Q: The target is a GIY-YIG domain-containing protein from Katanobacteria: MYHVYLLKDDSSKLYLGYSRNLKLAMDQHLHGKIAATRRMNNPFLYYYESYDDEHIAKEREKDLKSYGQSYSDLLKRIQLHIV

The starting design is a 94-residue minibinder: SFDKLEEKIDKIFKKILGISFKEFIENAKKNGPKNVKHFLFNLSLDKKDDLEDEEELIKIIEKIIEKLKDSLSKKDLKKIKKAAKEAIKEIRKQ

Here is the predicted structure of the unmutated complex.
Amino acid sequence: MYHVYLLKDDSSKLYLGYSRNLKLAMDQHLHGKIAATRRMNNPFLYYYESYDDEHIAKEREKDLKSYGQSYSDLLKRIQLHIV
Amino acid sequence: SFDKLEEKIDKIFKKILGISFKEFIENAKKNGPKNVKHFLFNLSLDKKDDLEDEEELIKIIEKIIEKLKDSLSKKDLKKIKKAAKEAIKEIRKQ
């Protein structure tokens, strides 16, 4: 399984990540083993998508990391009860 | 007119993001300052394999501001400039 995910912190900052092992990735973020997210305050897994095909997952990662319409649509959908 | 820096940035964006720099700028104009701020935050945290150094990242950030300066409101451009300063500060800490 291949995962594209969002971490959210106490300041509502969002980090967009990719992993083949979501549990390991979350453990590493939470224990400060990932320098990139060490600056985030109490990051937690806010959203994830899982694919059984790596090429599909990588294309989704690229699509979301463009921060265009697909990213805006995702945020709107997962924050539906927050306007 | 031709811009060698923009052409280099375009190749980097196609490789890393799957879209050209021109497409990224058009998306930024359409989707507004929030998406650009999120991009800058993530860029400052996650040095990608294909971005060689701090100076290249800073040049990319400056070029983004240059391309957006005439298309956004003064208020929105100020927000993006603030986010860019924060991103550069974080990049230089690394």

Where do they meet?

A: The site spans the target's strand residues K13 to L16, a patch at A36, R39 and M40, and a helix-and-loop stretch from K62 to Q79. The binder faces it mainly with helices 2 and 3. All structures and binding effects here are a model's reasonable guesses, not measurements.

Q: Can I order F41A without worrying about losing binding?

A: No, predicted binding drops sharply. F41, on binder helix 3, rests against target K13, L14 and M40. Alanine removes the ring, probably leaving that surface uncovered, and the mutant has no reliable docking.

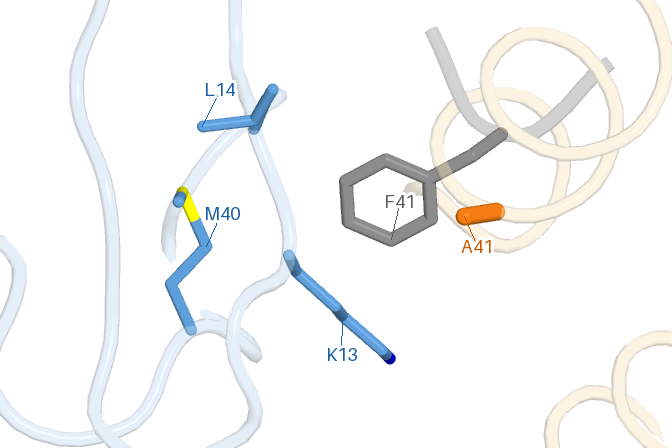
F41A beside target K13, L14 and M40, with the old side chain gray, the new one orange and target residues blue. Throughout, dashed lines are the polar contacts of just the one model drawn; only those that persist from model to model count as bonds in the text.

Q: Does K30S undermine what the starting design does well?

A: Yes, severely: the model cannot place the mutant with confidence. K30, on helix 2, only grazes target Q69, so the contacts don't explain this.

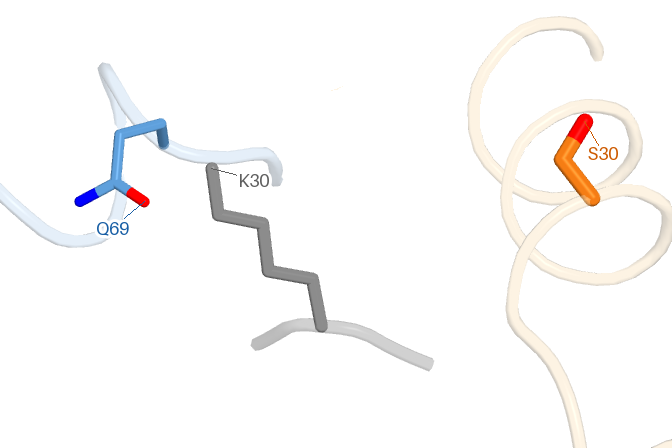
K30S laid onto the earlier pose, near target Q69.

Q: Is K15E/F41S tolerated without loss of affinity?

A: No, predicted affinity falls steeply, with no dependable pose. K15, on helix 1, has no lasting target contact, while serine strips away the ring against target K13, L14 and M40. That loss could suffice, judging by F41A, but the changes aren't separated.

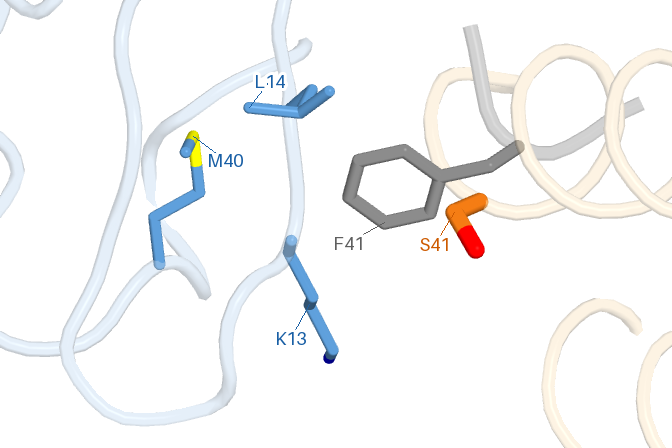
F41S with target K13, L14 and M40.

Q: Can I order L17Y and keep binding?

A: Yes, binding is expected to hold steady. On helix 1, tyrosine lies against target K65 just as leucine does, apparently adding nothing. The starting design stays.

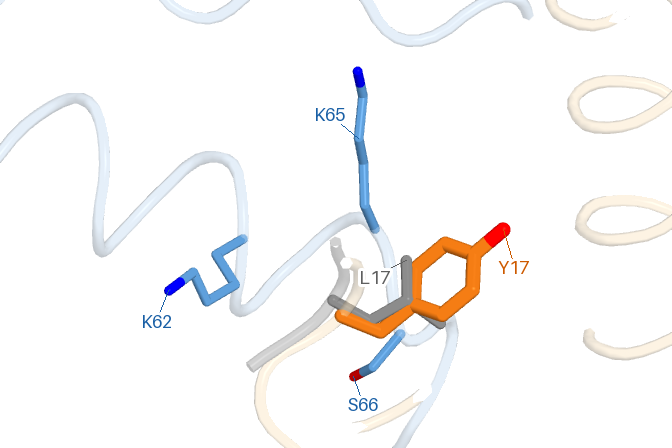
L17Y with target K62, K65 and S66.

Q: Does F39M undermine the interface?

A: No, it improves predicted binding and becomes the best design so far. Both side chains pack against target Y67 from helix 3, and flexible methionine may fit that ring more comfortably. The gain comes even though binder L17 loses its contact with target K65.

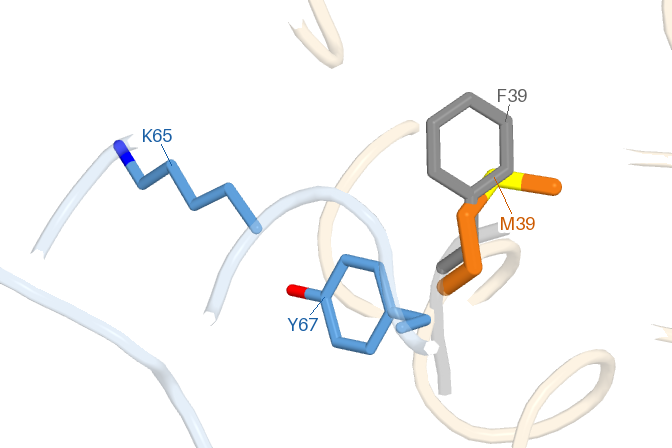
F39M with target K65 and Y67.

Q: With M39 carried forward, is N35D tolerated?

A: No, predicted affinity plunges and the pose becomes uncertain. N35, on helix 3, packs against target Y67 and hydrogen-bonds to target S72 and the backbone of Y67 and G68. Aspartate has a similar shape but lacks the amide's donor group and brings a charge, which probably disrupts this network.

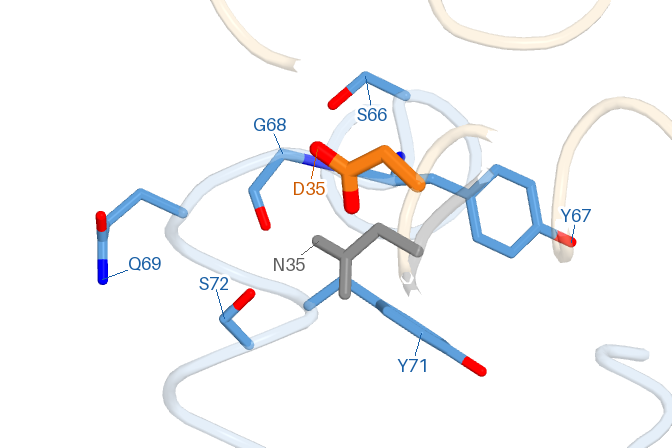
N35D laid onto the earlier pose, with target Y67, G68 and S72.

Q: Can I safely order H38N/M39F?

A: No, binding is expected to fall sharply, with no trustworthy docking. H38, on helix 3, packs against target Y67 and Y71 and hydrogen-bonds to Y71. M39F merely restores the phenylalanine that meets target Y67 in the starting design, which points to H38N. Asparagine can hydrogen-bond but presumably cannot replace the ring's packing.

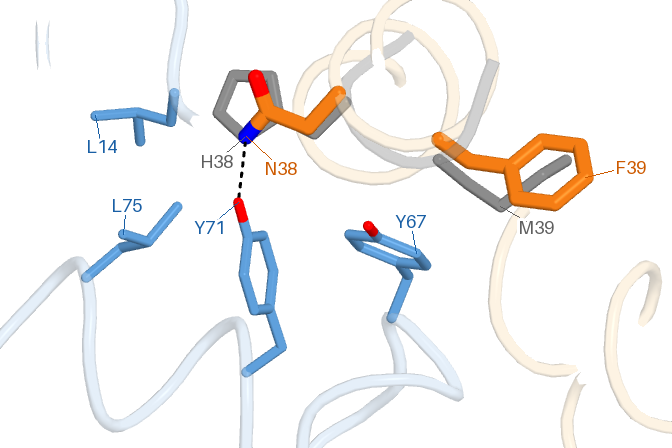
H38N/M39F with target L14, Y67, Y71 and L75.

Q: Does L17F/H38L undermine the best design so far?

A: Yes, the predicted loss is large, and no clear pose emerges. Binder L17, which in that design touches target Y67, gets bulkier. Leucine at 38 cannot make histidine's hydrogen bond to target Y71. This mutant alone cannot apportion the damage.

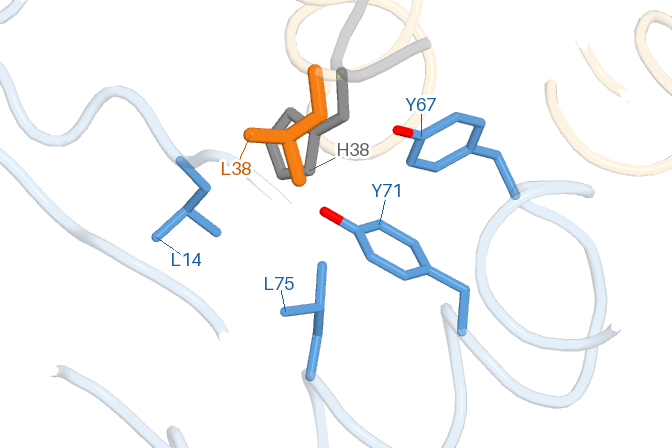
H38L with target L14, Y67, Y71 and L75.

Q: Is F41V tolerated?

A: No, predicted affinity is much lower. Valine keeps target K13 but misses L14 and M40, and binder L45 loses target A36. New contacts from binder N31 to target G68 and binder K34 to target I82 don't compensate. Being hydrophobic seems insufficient without phenylalanine's size and shape.

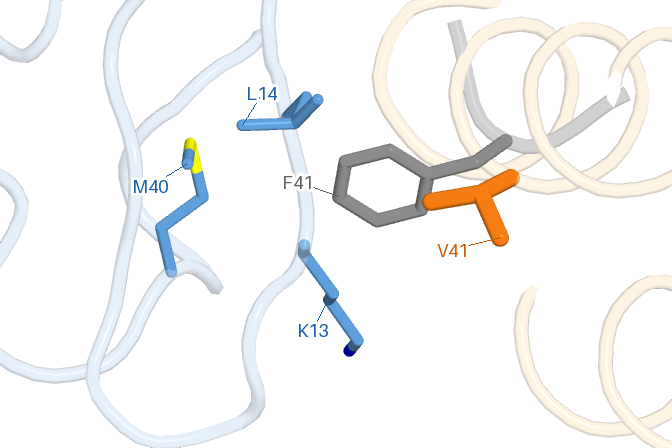
F41V with target K13, L14 and M40.

Q: Can I order L17F by itself?

A: Not without a cost, as binding likely drops. Leucine's packing against target Y67 gives way to glancing contact with target K65 and S66, although binder N31 gains target G68. Tyrosine was neutral here before F39M, so the fit of a ring may depend on its surroundings. This mutant still docks, which implicates H38L in the pair's collapse.

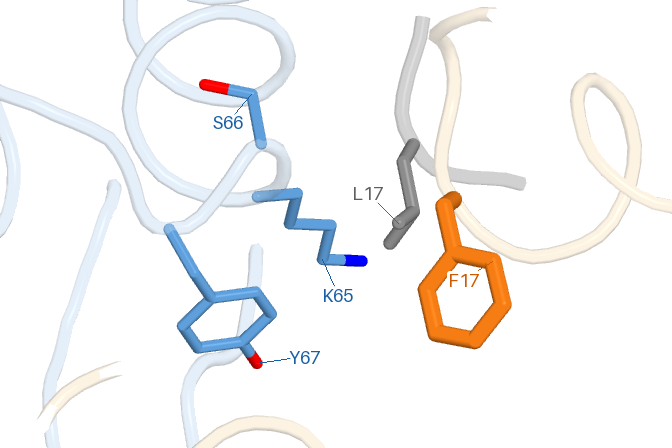
L17F with target K65, S66 and Y67.

Q: Does M39Y/L45W undermine the interface?

A: Yes, predicted binding is far weaker, without a credible pose. On helix 3, M39 meets target Y67 and L45 meets target A36 and M40. Both replacements are bulkier and may crowd those surfaces, but either could be responsible.

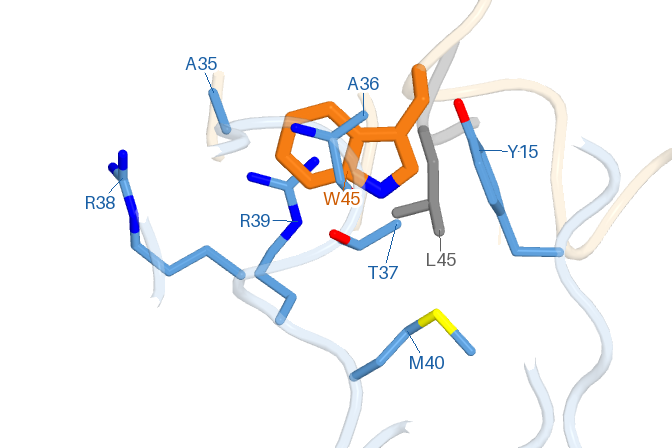
L45W laid onto the earlier pose, with target Y15, A36, R39 and M40.

Q: Is N27G tolerated?

A: No, predicted affinity declines. N27, on helix 2, lies against target G68, and glycine makes no consistent contact. Glycine also tends to loosen helices, which may add to the cost.

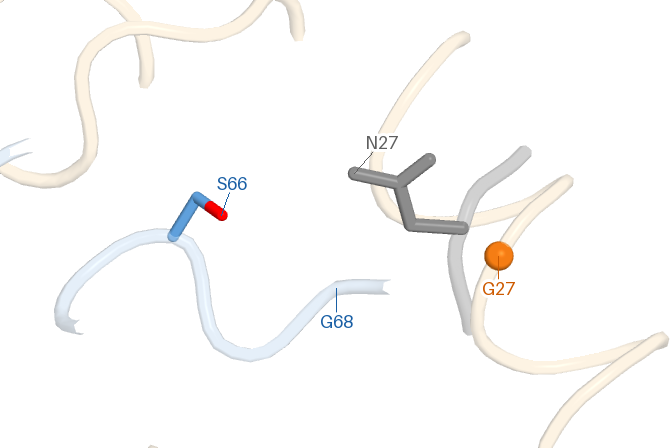
N27G with target S66 and G68.

Q: Can I order L45D without losing binding?

A: No, a large drop is expected, and the docking turns unreliable. Leucine covers target A36 and M40, both nonpolar. A short, charged aspartate probably loses that packing and is costly to shield from water.

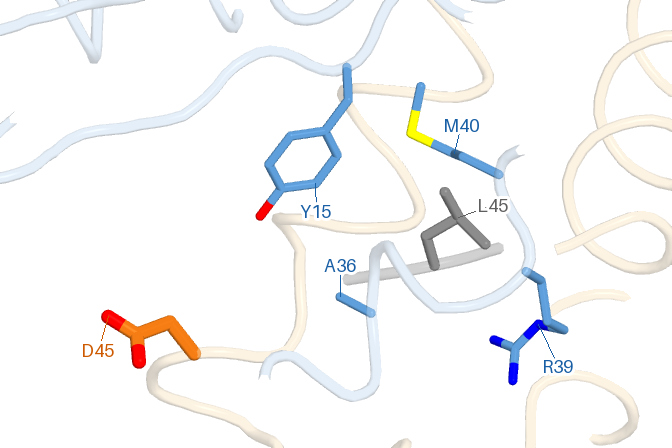
L45D laid onto the earlier pose, with target Y15, A36, R39 and M40.

Q: Does F41L/E86I undermine the best design so far?

A: Yes, heavily, and the model finds no convincing pose. Leucine replaces the ring against target K13, L14 and M40, while isoleucine removes the salt bridge from E86, on helix 5, to target K13. The result fits the other losses at 41, though both changes may contribute.

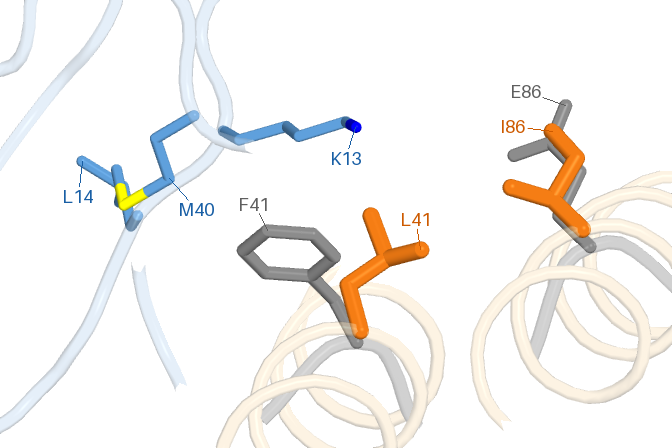
F41L/E86I with target K13, L14 and M40.

Q: Is I19N/N42Q tolerated?

A: Yes, predicted affinity even improves, making this the best design so far. In a binder loop, N19 keeps isoleucine's contact with target S66, adds packing on target K62 and hydrogen-bonds to its backbone. On helix 3, the longer Q42 gives up asparagine's bond to the target L14 backbone, keeps those to Y67 and the L16 backbone, and extends its packing from Y67 to Y15 and L16.

Nearby, binder F24 gains target Y67, binder N27 bonds to the target S66 backbone, and binder N31 meets target G68. Both amides seem well suited, but neither can take sole credit. Both carry forward.

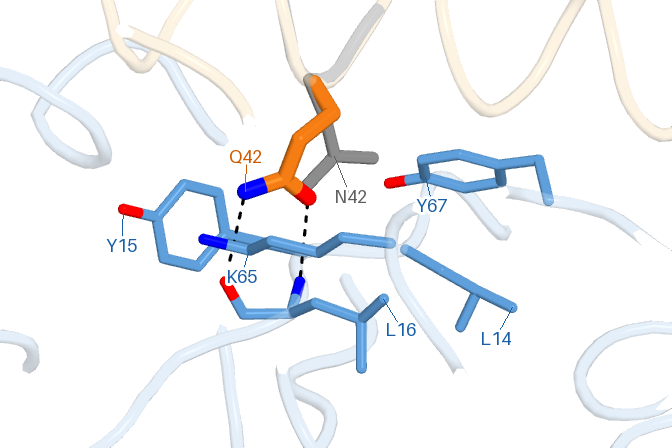
N42Q with target L14, Y15, L16 and Y67.

Q: Can I order F24Y/M39W on top of that?

A: No, binding likely drops a great deal. Tryptophan still meets target Y67, but Y24, on helix 2, loses phenylalanine's contact with it. Binder N19 lets go of target K62 and binder N27 loses its bond to the target S66 backbone, while binder E90 gains a salt bridge to target K13. Extra bulk around that tyrosine may shift the binder.

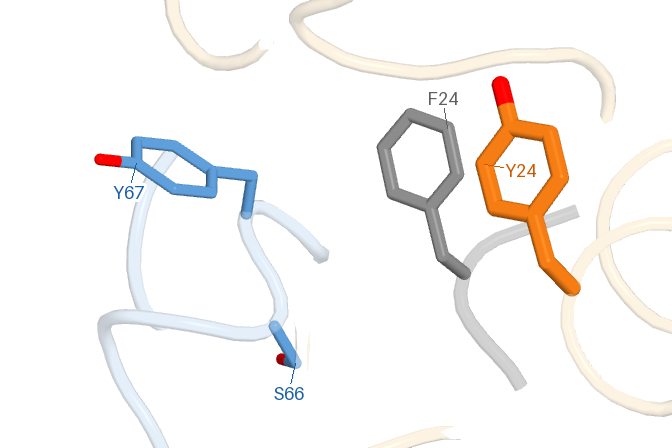
F24Y with target S66 and Y67.

Q: Does H38V undermine the interface?

A: Yes, the predicted loss is severe, with no secure pose. Valine offers neither a ring against target Y67 and Y71 nor a hydrogen bond to Y71. With asparagine and leucine also faring poorly, histidine's combination of the two seems to matter.

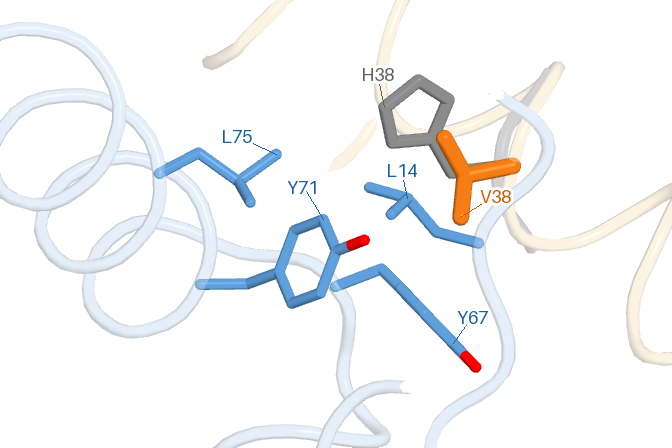
H38V with target L14, Y67, Y71 and L75.

Q: Is E23K tolerated?

A: Yes, predicted affinity rises, and this becomes the best design so far. On helix 2, glutamate only brushes target S66, whereas lysine packs against it. Binder N27 gains a hydrogen bond to the S66 side chain, and binder N31 gains one to the target Q69 backbone. These plausibly outweigh two lost salt bridges, binder D46 to target K65 and binder E90 to target R39.

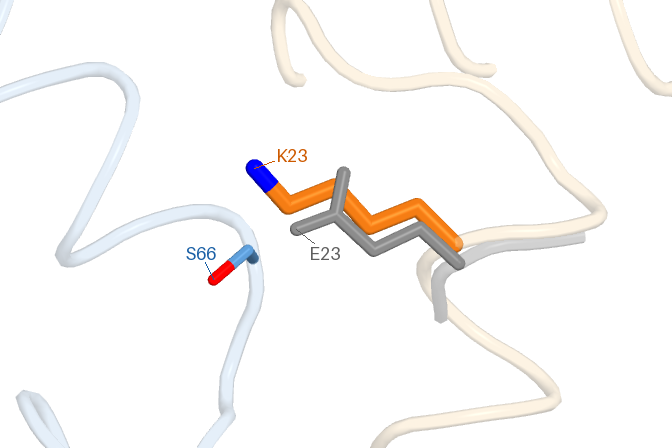
E23K with target S66.

Q: With K23 in place, can I order I16M/D46E?

A: No, binding is expected to weaken. I16, on helix 1, skims target K65, and methionine has no regular contact. D46, on helix 3, packs against and hydrogen-bonds to target Y15, while the longer glutamate loses both and only brushes target K65. Binder E90 regains its salt bridge to target R39, apparently too little to compensate. The two changes aren't separated.

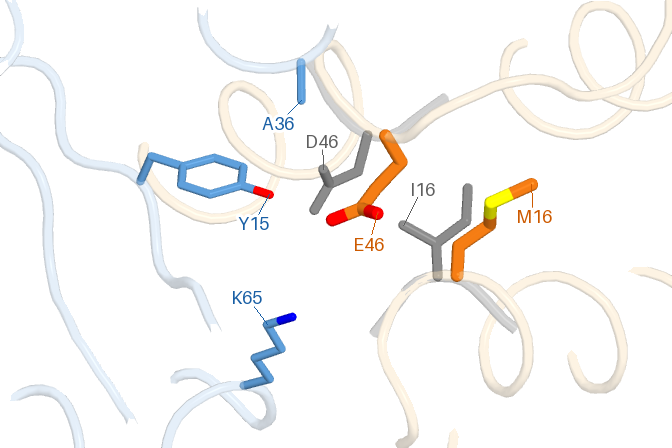
I16M/D46E with target Y15, A36 and K65.

Q: Which design comes out best overall?

A: The one carrying I19N/E23K/F39M/N42Q, with a confidently modelled interface and far better predicted binding than the start: SFDKLEEKIDKIFKKILGNSFKKFIENAKKNGPKNVKHMLFQLSLDKKDDLEDEEELIKIIEKIIEKLKDSLSKKDLKKIKKAAKEAIKEIRKQ

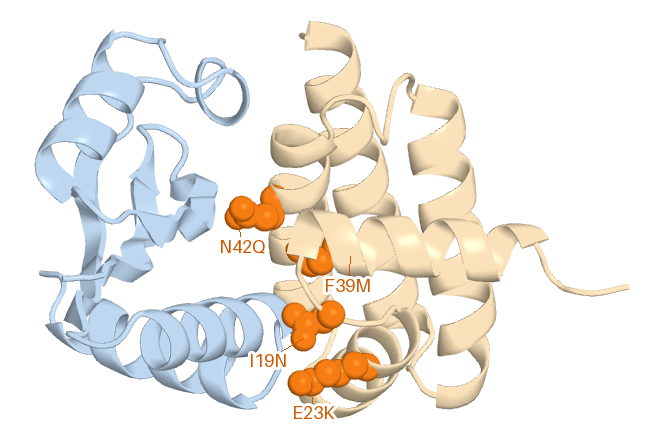
The final complex, with the target pale blue, the binder pale orange and side chains that differ from the start as orange spheres.

Q: What does this target want from a binder?

A: The predictions favor a closely fitted helix 3. Around target Y67, that means a neutral amide at binder 35, histidine at 38, also bonding to target Y71, and flexible methionine at 39. They favor phenylalanine at 41 against target K13 and L14, and nonpolar leucine at 45 against target M40. The best design also engages target Y15 through Q42 and D46, though neither was changed alone.

Along target K62 to Q69, they favor polar side chains that reach the backbone, binder N19, N27 and N31, with lysine at 23 against target S66. Salt bridges appear less decisive than packing and hydrogen bonds.

They disfavor smaller residues at 41, replacing H38, aspartate at 35 or 45, glycine at 27 and phenylalanine at 17. Bulkier rings at 24, 39 and 45 look risky, though they appear only in paired changes. Binder K30 is also best kept, for reasons its contacts don't reveal.